# Mutations in a minibinder against isochorismatase hydrolase

Target, isochorismatase hydrolase: MSLVADPLKQILSPLKMAQLHNNNSAILIVDMQYLDAHPEYGLIQIAKQHGIDTKYYEDRLKVAIKNIQLLLKACRENGLEVIYCTIESMTKDGRDRSKEHKKANLHASPNSKEGEVIEELRPMHDEMVFKKTCSGVFNGSNIDQKLRNLKIDNLIITGVLTNQCVDTAVRDAADRGYDVVLVTDACAAFHESLHQASVEILEGIYCCVESTKKVVDHIYQINR

Starting binder, 88 residues: SEDEDFATLQENTLTLAEAQIDRLASLDGDDDDDDDDREAALAVLRSARDDVRGVTGGDLDALYDAMDGYFDAYDDPDDPTFDALRSN

Here is the predicted structure of the unmutated complex.
Amino acid sequence: MSLVADPLKQILSPLKMAQLHNNNSAILIVDMQYLDAHPEYGLIQIAKQHGIDTKYYEDRLKVAIKNIQLLLKACRENGLEVIYCTIESMTKDGRDRSKEHKKANLHASPNSKEGEVIEELRPMHDEMVFKKTCSGVFNGSNIDQKLRNLKIDNLIITGVLTNQCVDTAVRDAADRGYDVVLVTDACAAFHESLHQASVEILEGIYCCVESTKKVVDHIYQINR
Amino acid sequence: SEDEDFATLQENTLTLAEAQIDRLASLDGDDDDDDDDREAALAVLRSARDDVRGVTGGDLDALYDAMDGYFDAYDDPDDPTFDALRSN
């Protein structure tokens, strides 16, 4: 199903991918944790218990994981900051979770397996992980303070879900003055239409949209 | 679509591999000592990259295997030829 183009984009100049210099750029991996991104845990299991077909999400997730691995290799080899965010409660019973996470019975308790980033994307020593109990990492953590201290101006955003935690990160970062590159082949949602709806709304207003190929090429080209 | 996913992932992998090989080859070109060993290691890496290129038919499992083969060659702990170059 095709989306109607936003006519107001005619009065905006096309957003171009910022120059991703290693001294002012970071990649943000959103919620690539067992809770959200593994078929044997959390969200996928809850969806299956409710009779929701998870095949599309699982297939897209596998591709997104591989693309994020490529992006991580490029970023680490070129000295860009690598940053993660995860859902994890501070309380054992999860009473500090958002309303929607409570309603969905979606919970990663402190130090749980569900709160860990999946093995395929394991954070390296000294890479930051920001825990949150809501969708938006900027609302639910002190990431903005750390990014300002690191003098980061450019964010490469990846992860899940495209139409939820990723979407909120993009909007919040843009409103805070970051230049955002959304890497859509490194993101996934439960349905193609949900993924495309967020991309269409976000592109040209809050971010530029690029492929893993374009971002990798750019990183190696500009950070010789 | 699955066919688009295959083509996109293959292209993305080749893009990274080409960038890695080009960087390693440019550093190798400045030093004549041990050139035979570095050229042999680059030839192995280029062969592994070509295996990724050679996957056809939308076979994601074969593509994943070829990707693993390339990165195993790139990060081989038993061949330190690339270790110093990767730290740059």
């Amino acid at each position: 199903m095709s989306l109607v183009a936003d006519p107001l984009k005619q009065i905006l100049s096309p957003l171009k991918m910022a120059q991703l210099h290693n001294n002012n750029s970071a990649i943000l991996i959103v919620d690539m944790q067992y809770l959200d991104a593994h078929p044997e845990y959390g969200l996928i299991q809850i969806a299956k218990q409710h009779g929701i077909d998870t095949k599309y999400y699982e297939d897209r997730l596998k591709v997104a994981i591989k693309n994020i691995q490529l992006l991580l290799k490029a970023c680490r080899e070129n000295g860009l900051e690598v940053i993660y965010c995860t859902i994890e409660s501070m309380t054992k019973d999860g009473r500090d979770r958002s309303k929607e996470h409570k309603k969905a019975n979606l919970h990663a308790s402190p130090n749980s397996k569900e709160g860990e980033v999946i093995e395929e994307l394991r954070p390296m020593h000294d890479e930051m992980v920001f825990k949150k109990t809501c969708s938006g990492v900027f609302n639910g953590s002190n990431i903005d303070q750390k990014l300002r201290n690191l003098k980061i101006d450019n964010l490469i955003i990846t992860g899940v879900l495209t139409n939820q935690c990723v979407d909120t990160a993009v909007r919040d970062a843009a409103d805070r003055g970051y230049d955002v590159v959304l890497v859509t082949d490194a993101c996934a949602a439960f349905h193609e239409s949900l993924h495309q709806a967020s991309v269409e709304i976000l592109e040209g207003i809050y971010c530029c949209v690029e492929s893993t190929k374009k971002v990798v090429d750019h990183i190696y080209q500009i950070n010789r | 679509s699955e066919d688009e996913d295959f083509a996109t992932l293959q292209e993305n992998t080749l893009t990274l591999a080409e960038a890695q090989i080009d960087r390693l080859a440019s550093l190798d070109g400045d030093d004549d000592d041990d050139d035979d060993d570095r050229e042999a290691a680059l030839a192995v890496l280029r062969s592994a990259r070509d295996d990724v290129r050679g996957v056809t038919g939308g076979d994601l499992d074969a593509l994943y295997d070829a990707m693993d083969g390339y990165f195993d060659a790139y990060d081989d702990p038993d061949d330190p030829t690339f270790d110093a170059l990767r730290s740059n």

The site is a largely helical surface where the target's Val63, Leu70, Ala74, Val216 and Tyr220 lie among charged residues, including Arg60, Lys66, Lys73, Glu77, Lys213 and Asp217. The binder meets it with helices 1 and 3. All structures are computed, and every binding outcome is a prediction from the modelled interface, not a measurement. Each mutant is compared with the parent, the best design up to that point.

## Helix 1 and the target's acidic residues

Mutating the binder's threonine 8 to serine is predicted to improve binding. Thr8 rests against the target's Asp185, whereas the smaller serine makes no lasting contact. Elsewhere, binder Thr13 reaches target Leu70, and binder Asp68 forms a salt bridge with target Lys66. Removing a methyl group may let the helix settle more comfortably, though the contacts do not establish this. The mutant becomes the parent.

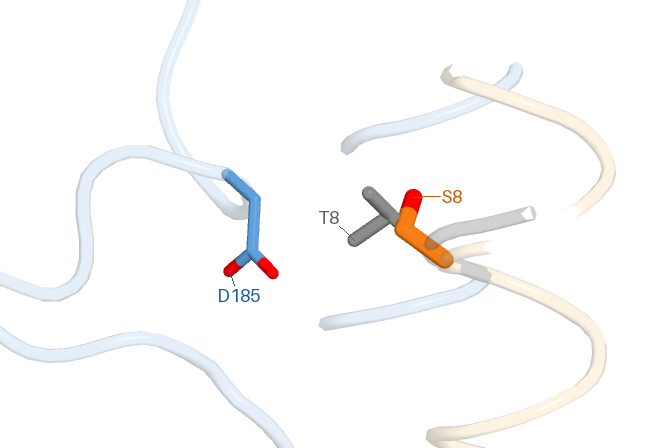
Threonine 8 to serine beside target Asp185, with the old side chain in gray, the new one in orange and target residues in blue. Here and below, any dashes link polar atoms that lie close in one sampled model; the text goes by what most predictions agree on, which may be fewer bonds.

With glutamine 20 changed to glutamate, predicted affinity is far lower. Gln20 lies against the target's Glu77 and hydrogen bonds to it. Glutamate has nearly the same shape, but it replaces a hydrogen bond donor with a negative charge that Glu77 would probably repel. The binder adopts a different pose, in which Glu20 only grazes target Tyr56. Gln20 is retained.

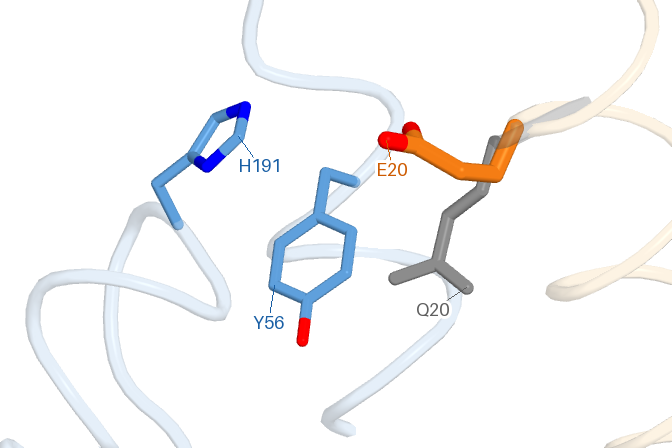
Glutamine 20 to glutamate, with the old binder laid onto the new pose and target Tyr56 and His191 drawn.

Threonine 15 to aspartate is predicted to weaken binding. Thr15 touches the target's Lys213 and Val216. Aspartate makes a salt bridge with Lys213, but leaves Val216 and sits near the like charge of target Asp217. Binder Asn12 also loses its contact with target Thr212 and its hydrogen bonds to Asp185 and the Lys213 backbone. The salt bridge apparently cannot offset these costs, and Thr15 stays.

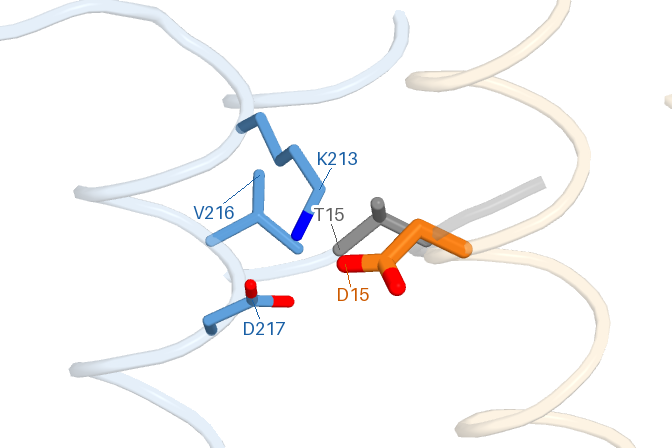
Threonine 15 to aspartate, shown with target Lys213, Val216 and Asp217.

A mutant combining glutamate 4 to aspartate with valine 52 to isoleucine comes out about level in the prediction. Neither position, in helix 1 or helix 2, engages the target before or after. The salt bridge from binder Asp68 to target Lys66 disappears at no evident cost. The parent is unchanged.

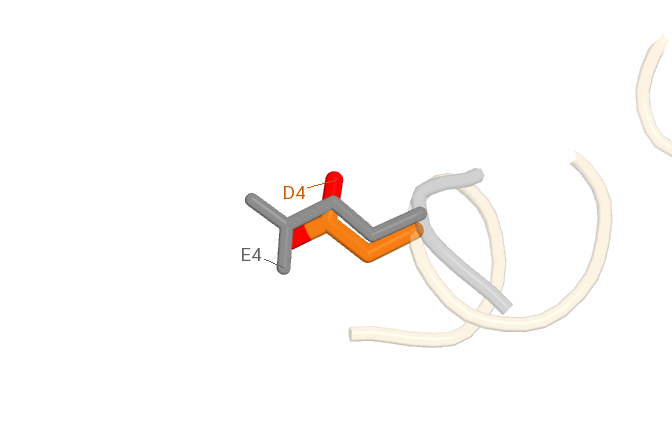
Glutamate 4 to aspartate, with no target residue near enough to draw.

When alanine 19 is changed to histidine, the modelled interface improves. Ala19 touches only the target's Tyr220. Histidine keeps that contact and extends to target Asp217, lying against it and forming a hydrogen bond. The polar ring likely suits a spot bordered by an aromatic side chain and a carboxylate. His19 is carried forward with Ser8.

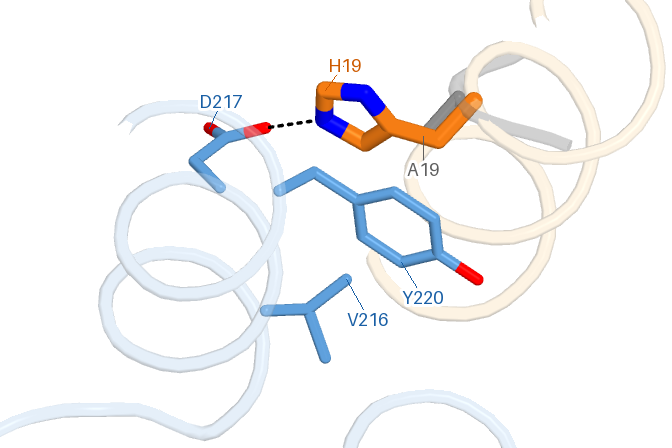
Alanine 19 to histidine, shown with target Val216, Asp217 and Tyr220.

## Helix 2 and the margins of the site

Valine 44 to isoleucine leaves predicted binding essentially unchanged. This helix 2 position has no persistent contact with the target in either form, so the added methylene has nothing there to act on. The parent keeps Val44.

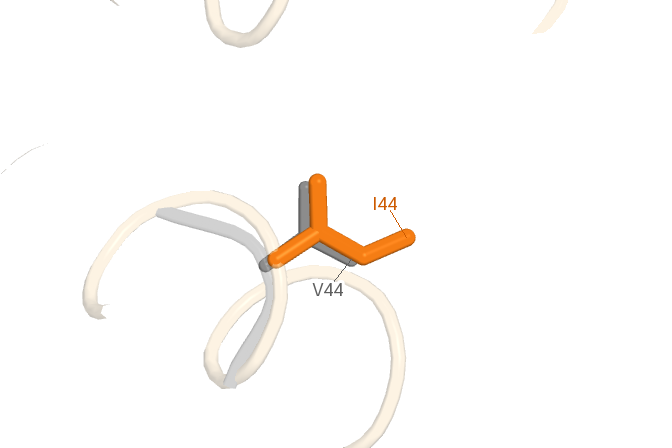
Valine 44 to isoleucine, with no target residue within drawing range.

Shortening glutamate 18 to aspartate also makes little difference to the prediction. Both side chains, on helix 1, stay clear of the target. Other contacts shuffle: binder Leu9 moves from target Val63 to Lys66, and binder Thr15 gains Val216, while binder Thr13 and Tyr64 lose target Leu70 and Lys62, respectively. The mutation is not adopted.

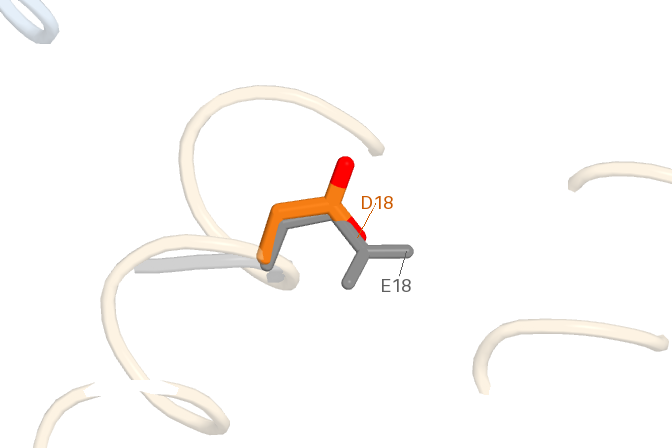
Glutamate 18 to aspartate, with no target residue close by.

For leucine 85 to phenylalanine, in helix 4, predicted affinity is about the same. Leucine only brushes the target's Glu77, and the larger ring lies more fully against it. Meanwhile, binder Arg23 loses a hydrogen bond to the Glu77 backbone. A nonpolar ring probably gains little from an acidic neighbour, and Leu85 remains.

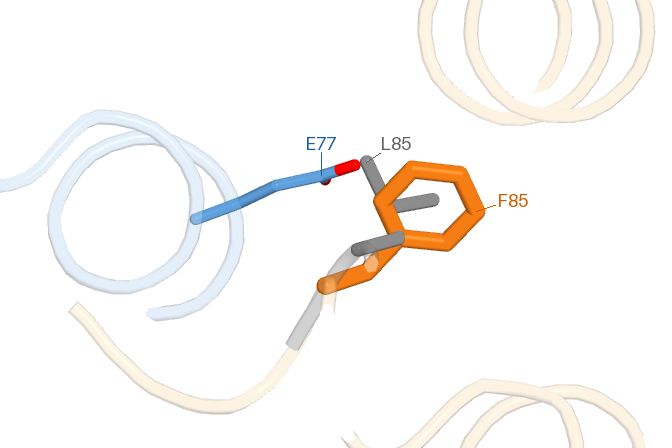
Leucine 85 to phenylalanine beside target Glu77.

Aspartate 68 to glutamate, in helix 3, is predicted to have no appreciable effect. Asp68 forms a salt bridge with the target's Lys66, which the longer glutamate fails to maintain. Binder Leu9, Thr13, Thr15 and Tyr64 shift just as in the Asp18 mutant. This salt bridge again appears dispensable, although the parent keeps Asp68.

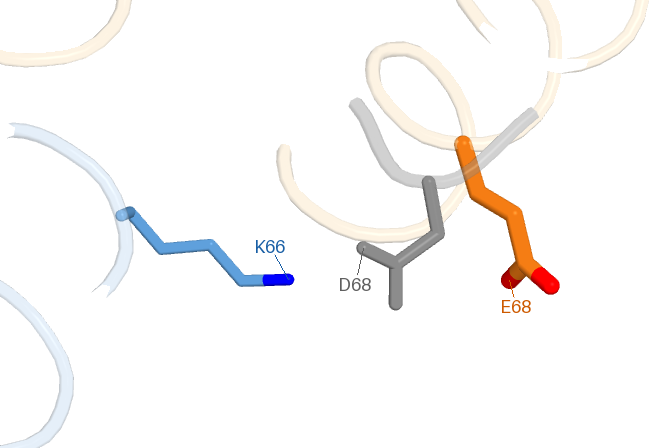
Aspartate 68 to glutamate, shown with target Lys66.

## The middle of the helix 1 face and its surroundings

Leucine 16 to lysine is predicted to impair binding severely. Leu16 nestles among the target's Leu70, Lys73, Ala74, Val216 and Tyr220, and with lysine the binder can no longer be placed reliably. The likely cause is the cost of burying a positive charge in a mostly nonpolar pocket next to Lys73. Leu16 is retained.

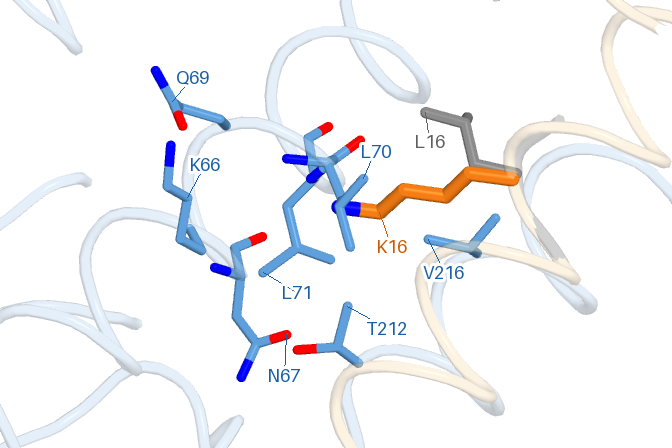
Leucine 16 to lysine, laid onto the parent's pose, with target residues including Leu70, Thr212 and Val216.

Arginine 38 to lysine together with serine 47 to alanine gives a prediction much like the parent's. Both positions belong to helix 2, and neither holds a contact with the target in either version. Binder Leu9 again trades target Val63 for Lys66. Neither mutation is carried forward.

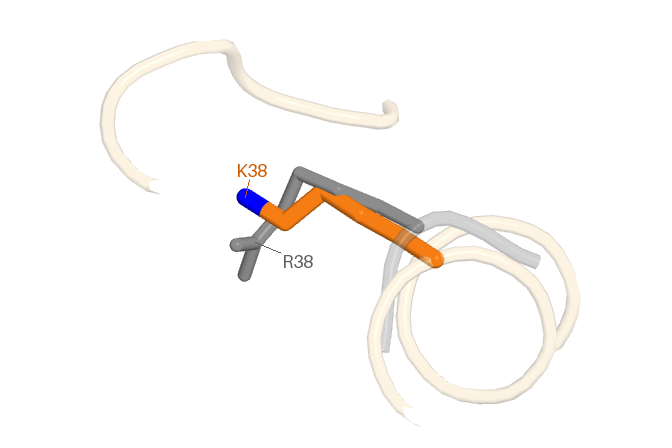
Arginine 38 to lysine, with no target residue near enough to show.

The pairing of asparagine 12 to glutamate with methionine 67 to phenylalanine comes out far behind in the prediction. In the parent, Asn12 hydrogen bonds to the target's Asn67 and Asp185 and touches Thr212 and Lys213, while Met67 lies over target Lys66 and Leu70. The mutant yields no dependable pose. Glutamate could be repelled by Asp185, and a rigid ring could fit poorly where flexible methionine sits, but the effects cannot be separated. Both mutations are discarded.

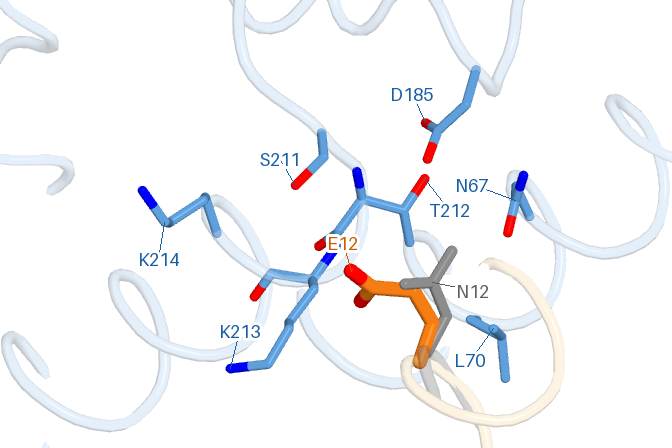
Asparagine 12 to glutamate, laid onto the parent's pose, with target residues including Asn67, Asp185, Thr212 and Lys213.

## The flanks near the target's Lys73 and Tyr220

Alanine 17 to isoleucine, combined with tyrosine 74 to leucine, is predicted to strengthen binding. Position 17 makes no sustained target contact as either residue. In helix 3, Tyr74 touches and hydrogen bonds to the target's Glu77, whereas Leu74 rests against the target's Lys73. Binder Tyr70 also gains Lys73, and binder Asp75 switches its salt bridge from Lys73 to target Arg122. Binder Asn12 loses its hydrogen bond to target Asp185 and its contact with Lys213. This mutant alone cannot show which mutation is responsible, and both enter the parent.

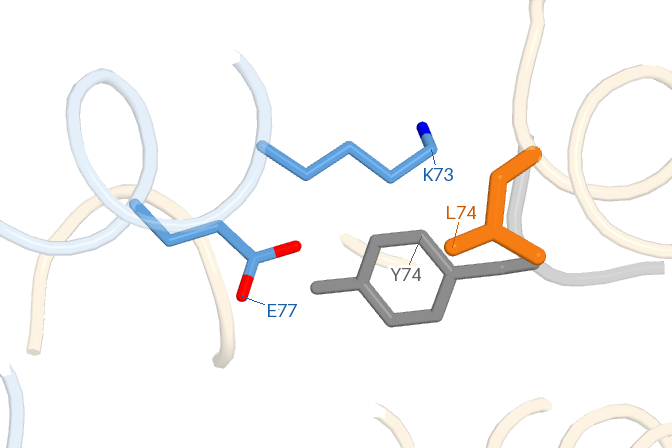
Tyrosine 74 to leucine, shown with target Lys73 and Glu77.

Predicted affinity holds about steady with histidine 19 to asparagine plus leucine 27 to phenylalanine. Asn19 preserves the hydrogen bond to the target's Asp217 and the contact with Tyr220, while position 27, in a loop, stays off the target. Binder Asn12 regains target Asp185 and Lys213, binder Arg23 hydrogen bonds to the backbone of target Asn223, and binder Tyr70 leaves Lys73. The result suggests that position 19 benefits from a hydrogen bond donor and need not have a ring. The parent stays as it is.

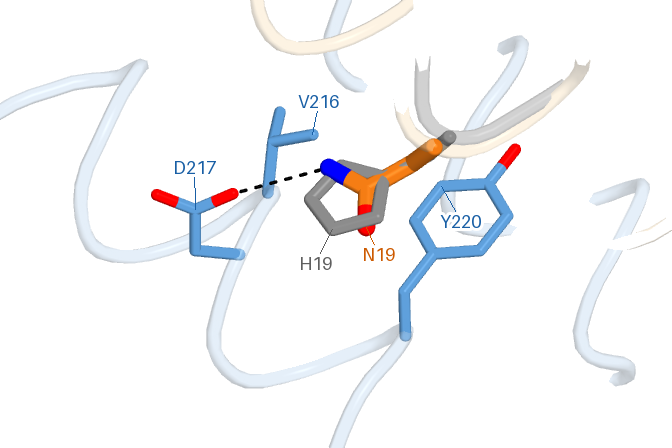
Histidine 19 to asparagine, shown with target Val216, Asp217 and Tyr220.

## Around the target's Leu70 and Glu77

On changing leucine 9 to tyrosine, the modelled interface deteriorates. Leu9 touches the target's Val63, but tyrosine lies over Lys66 and Leu70, and binder Met67 loses its contacts with those same residues. Binder Tyr70 also loses target Lys73. The bulky ring seems to crowd helix 3 aside, a cost not recovered by a new salt bridge from binder Asp75 to Lys73 or a hydrogen bond from binder Arg23 to the target's Asn223 backbone. Leu9 is kept.

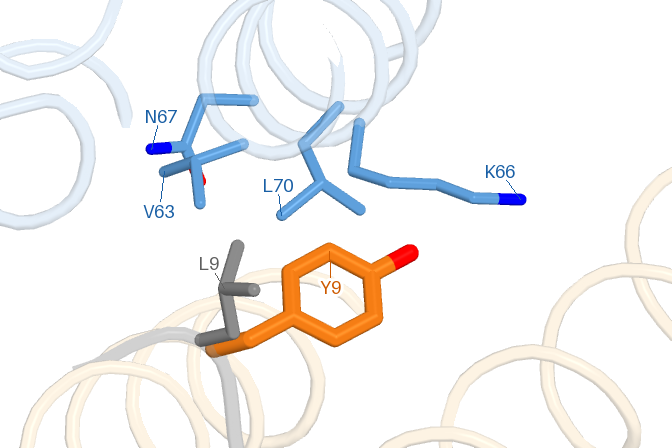
Leucine 9 to tyrosine, shown with target Val63, Lys66, Asn67 and Leu70.

Arginine 86 to glutamate, in helix 4, scarcely moves the prediction. Either side chain makes only glancing contact with the target's Glu77, probably too little for the charge reversal to matter. Arg86 remains in the parent.

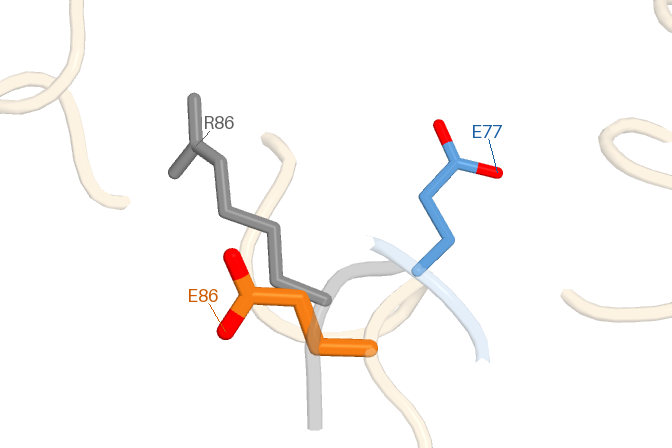
Arginine 86 to glutamate beside target Glu77.

With leucine 16 changed to tyrosine, predicted affinity is lower. Tyrosine keeps the target's Leu70, Lys73 and Tyr220 and adds a hydrogen bond to Glu77, but gives up Ala74 and Val216. Binder Gln20 no longer lies against Glu77, and binder Tyr70 leaves Lys73, although binder Asn12 recovers hydrogen bonds to target Asp185 and the Lys213 backbone. Together with the lysine mutant, this suggests that the pocket prefers a compact, nonpolar side chain. Leu16 stays.

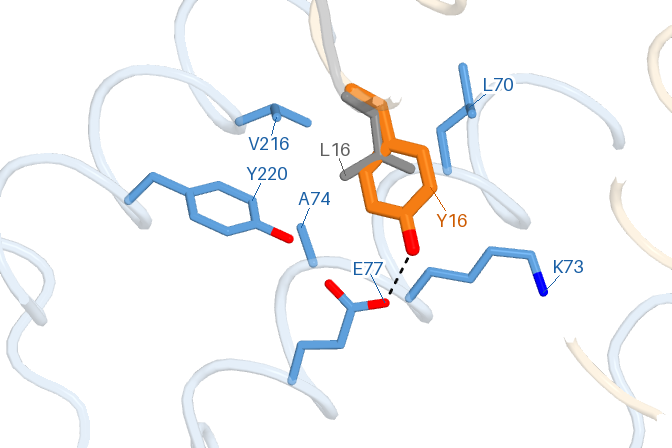
Leucine 16 to tyrosine, shown with target Leu70, Lys73, Ala74, Glu77, Val216 and Tyr220.

Returning leucine 74 to tyrosine leaves the modelled interface about as favorable as the parent's. Tyrosine keeps the contact with the target's Lys73 and restores the hydrogen bond to Glu77. Because this mutant still carries Ile17, the earlier predicted gain probably owes more to position 17 than to Leu74. Ile17 has no regular target contact, so the contacts do not explain its effect. The parent retains Leu74.

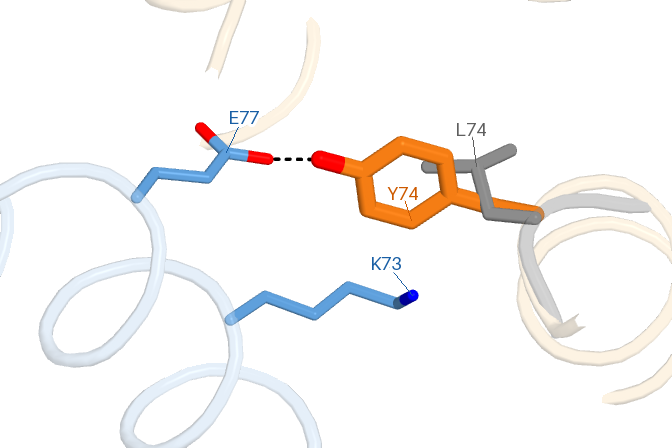
Leucine 74 to tyrosine, shown with target Lys73 and Glu77.

## The resulting design and the preferences of the site

The best design carries threonine 8 to serine, alanine 17 to isoleucine, alanine 19 to histidine and tyrosine 74 to leucine. It comes out far ahead of the starting binder in the prediction, and its interface is modelled with confidence.

Best design: SEDEDFASLQENTLTLIEHQIDRLASLDGDDDDDDDDREAALAVLRSARDDVRGVTGGDLDALYDAMDGYFDALDDPDDPTFDALRSN

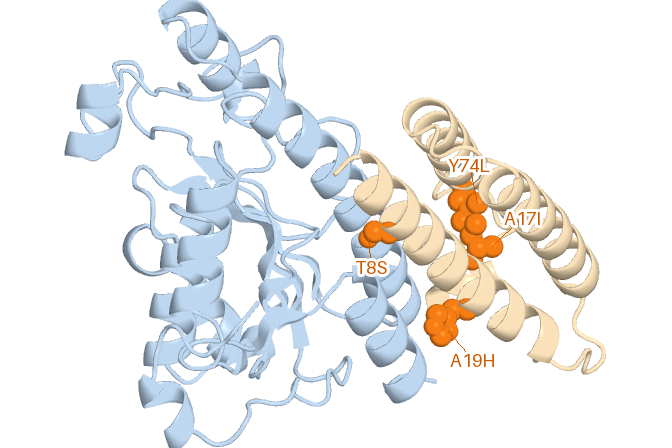
The whole final complex, with the target in pale blue, the binder in pale orange and the side chains that differ from the start as orange spheres.

The predictions favor an interface built on helix 1, with a compact hydrophobic residue such as leucine at binder position 16, filling the pocket around the target's Leu70, Ala74, Val216 and Tyr220. Around it they favor polar side chains that can donate hydrogen bonds: glutamine at 20 for the target's Glu77, and histidine or, apparently, asparagine at 19 for Asp217. Asn12, bonded to target Asn67, and Met67, over target Lys66 and Leu70, are best kept, although they are tested only together. Serine is preferred to threonine at 8, and isoleucine probably to alanine at 17.

Binder Asp5, Arg23, Tyr64 and Phe71 also contact the target, but their preferences are untested. Position 74 accepts leucine or tyrosine, and the mutations tried in helices 2 and 4 make little predicted difference. The predictions disfavor acidic residues at binder positions 15 and 20, which face target carboxylates, lysine at 16, and tyrosine at 9 or 16. At this site, an added salt bridge or hydrogen bond is not expected to help if it comes at the expense of nonpolar fit.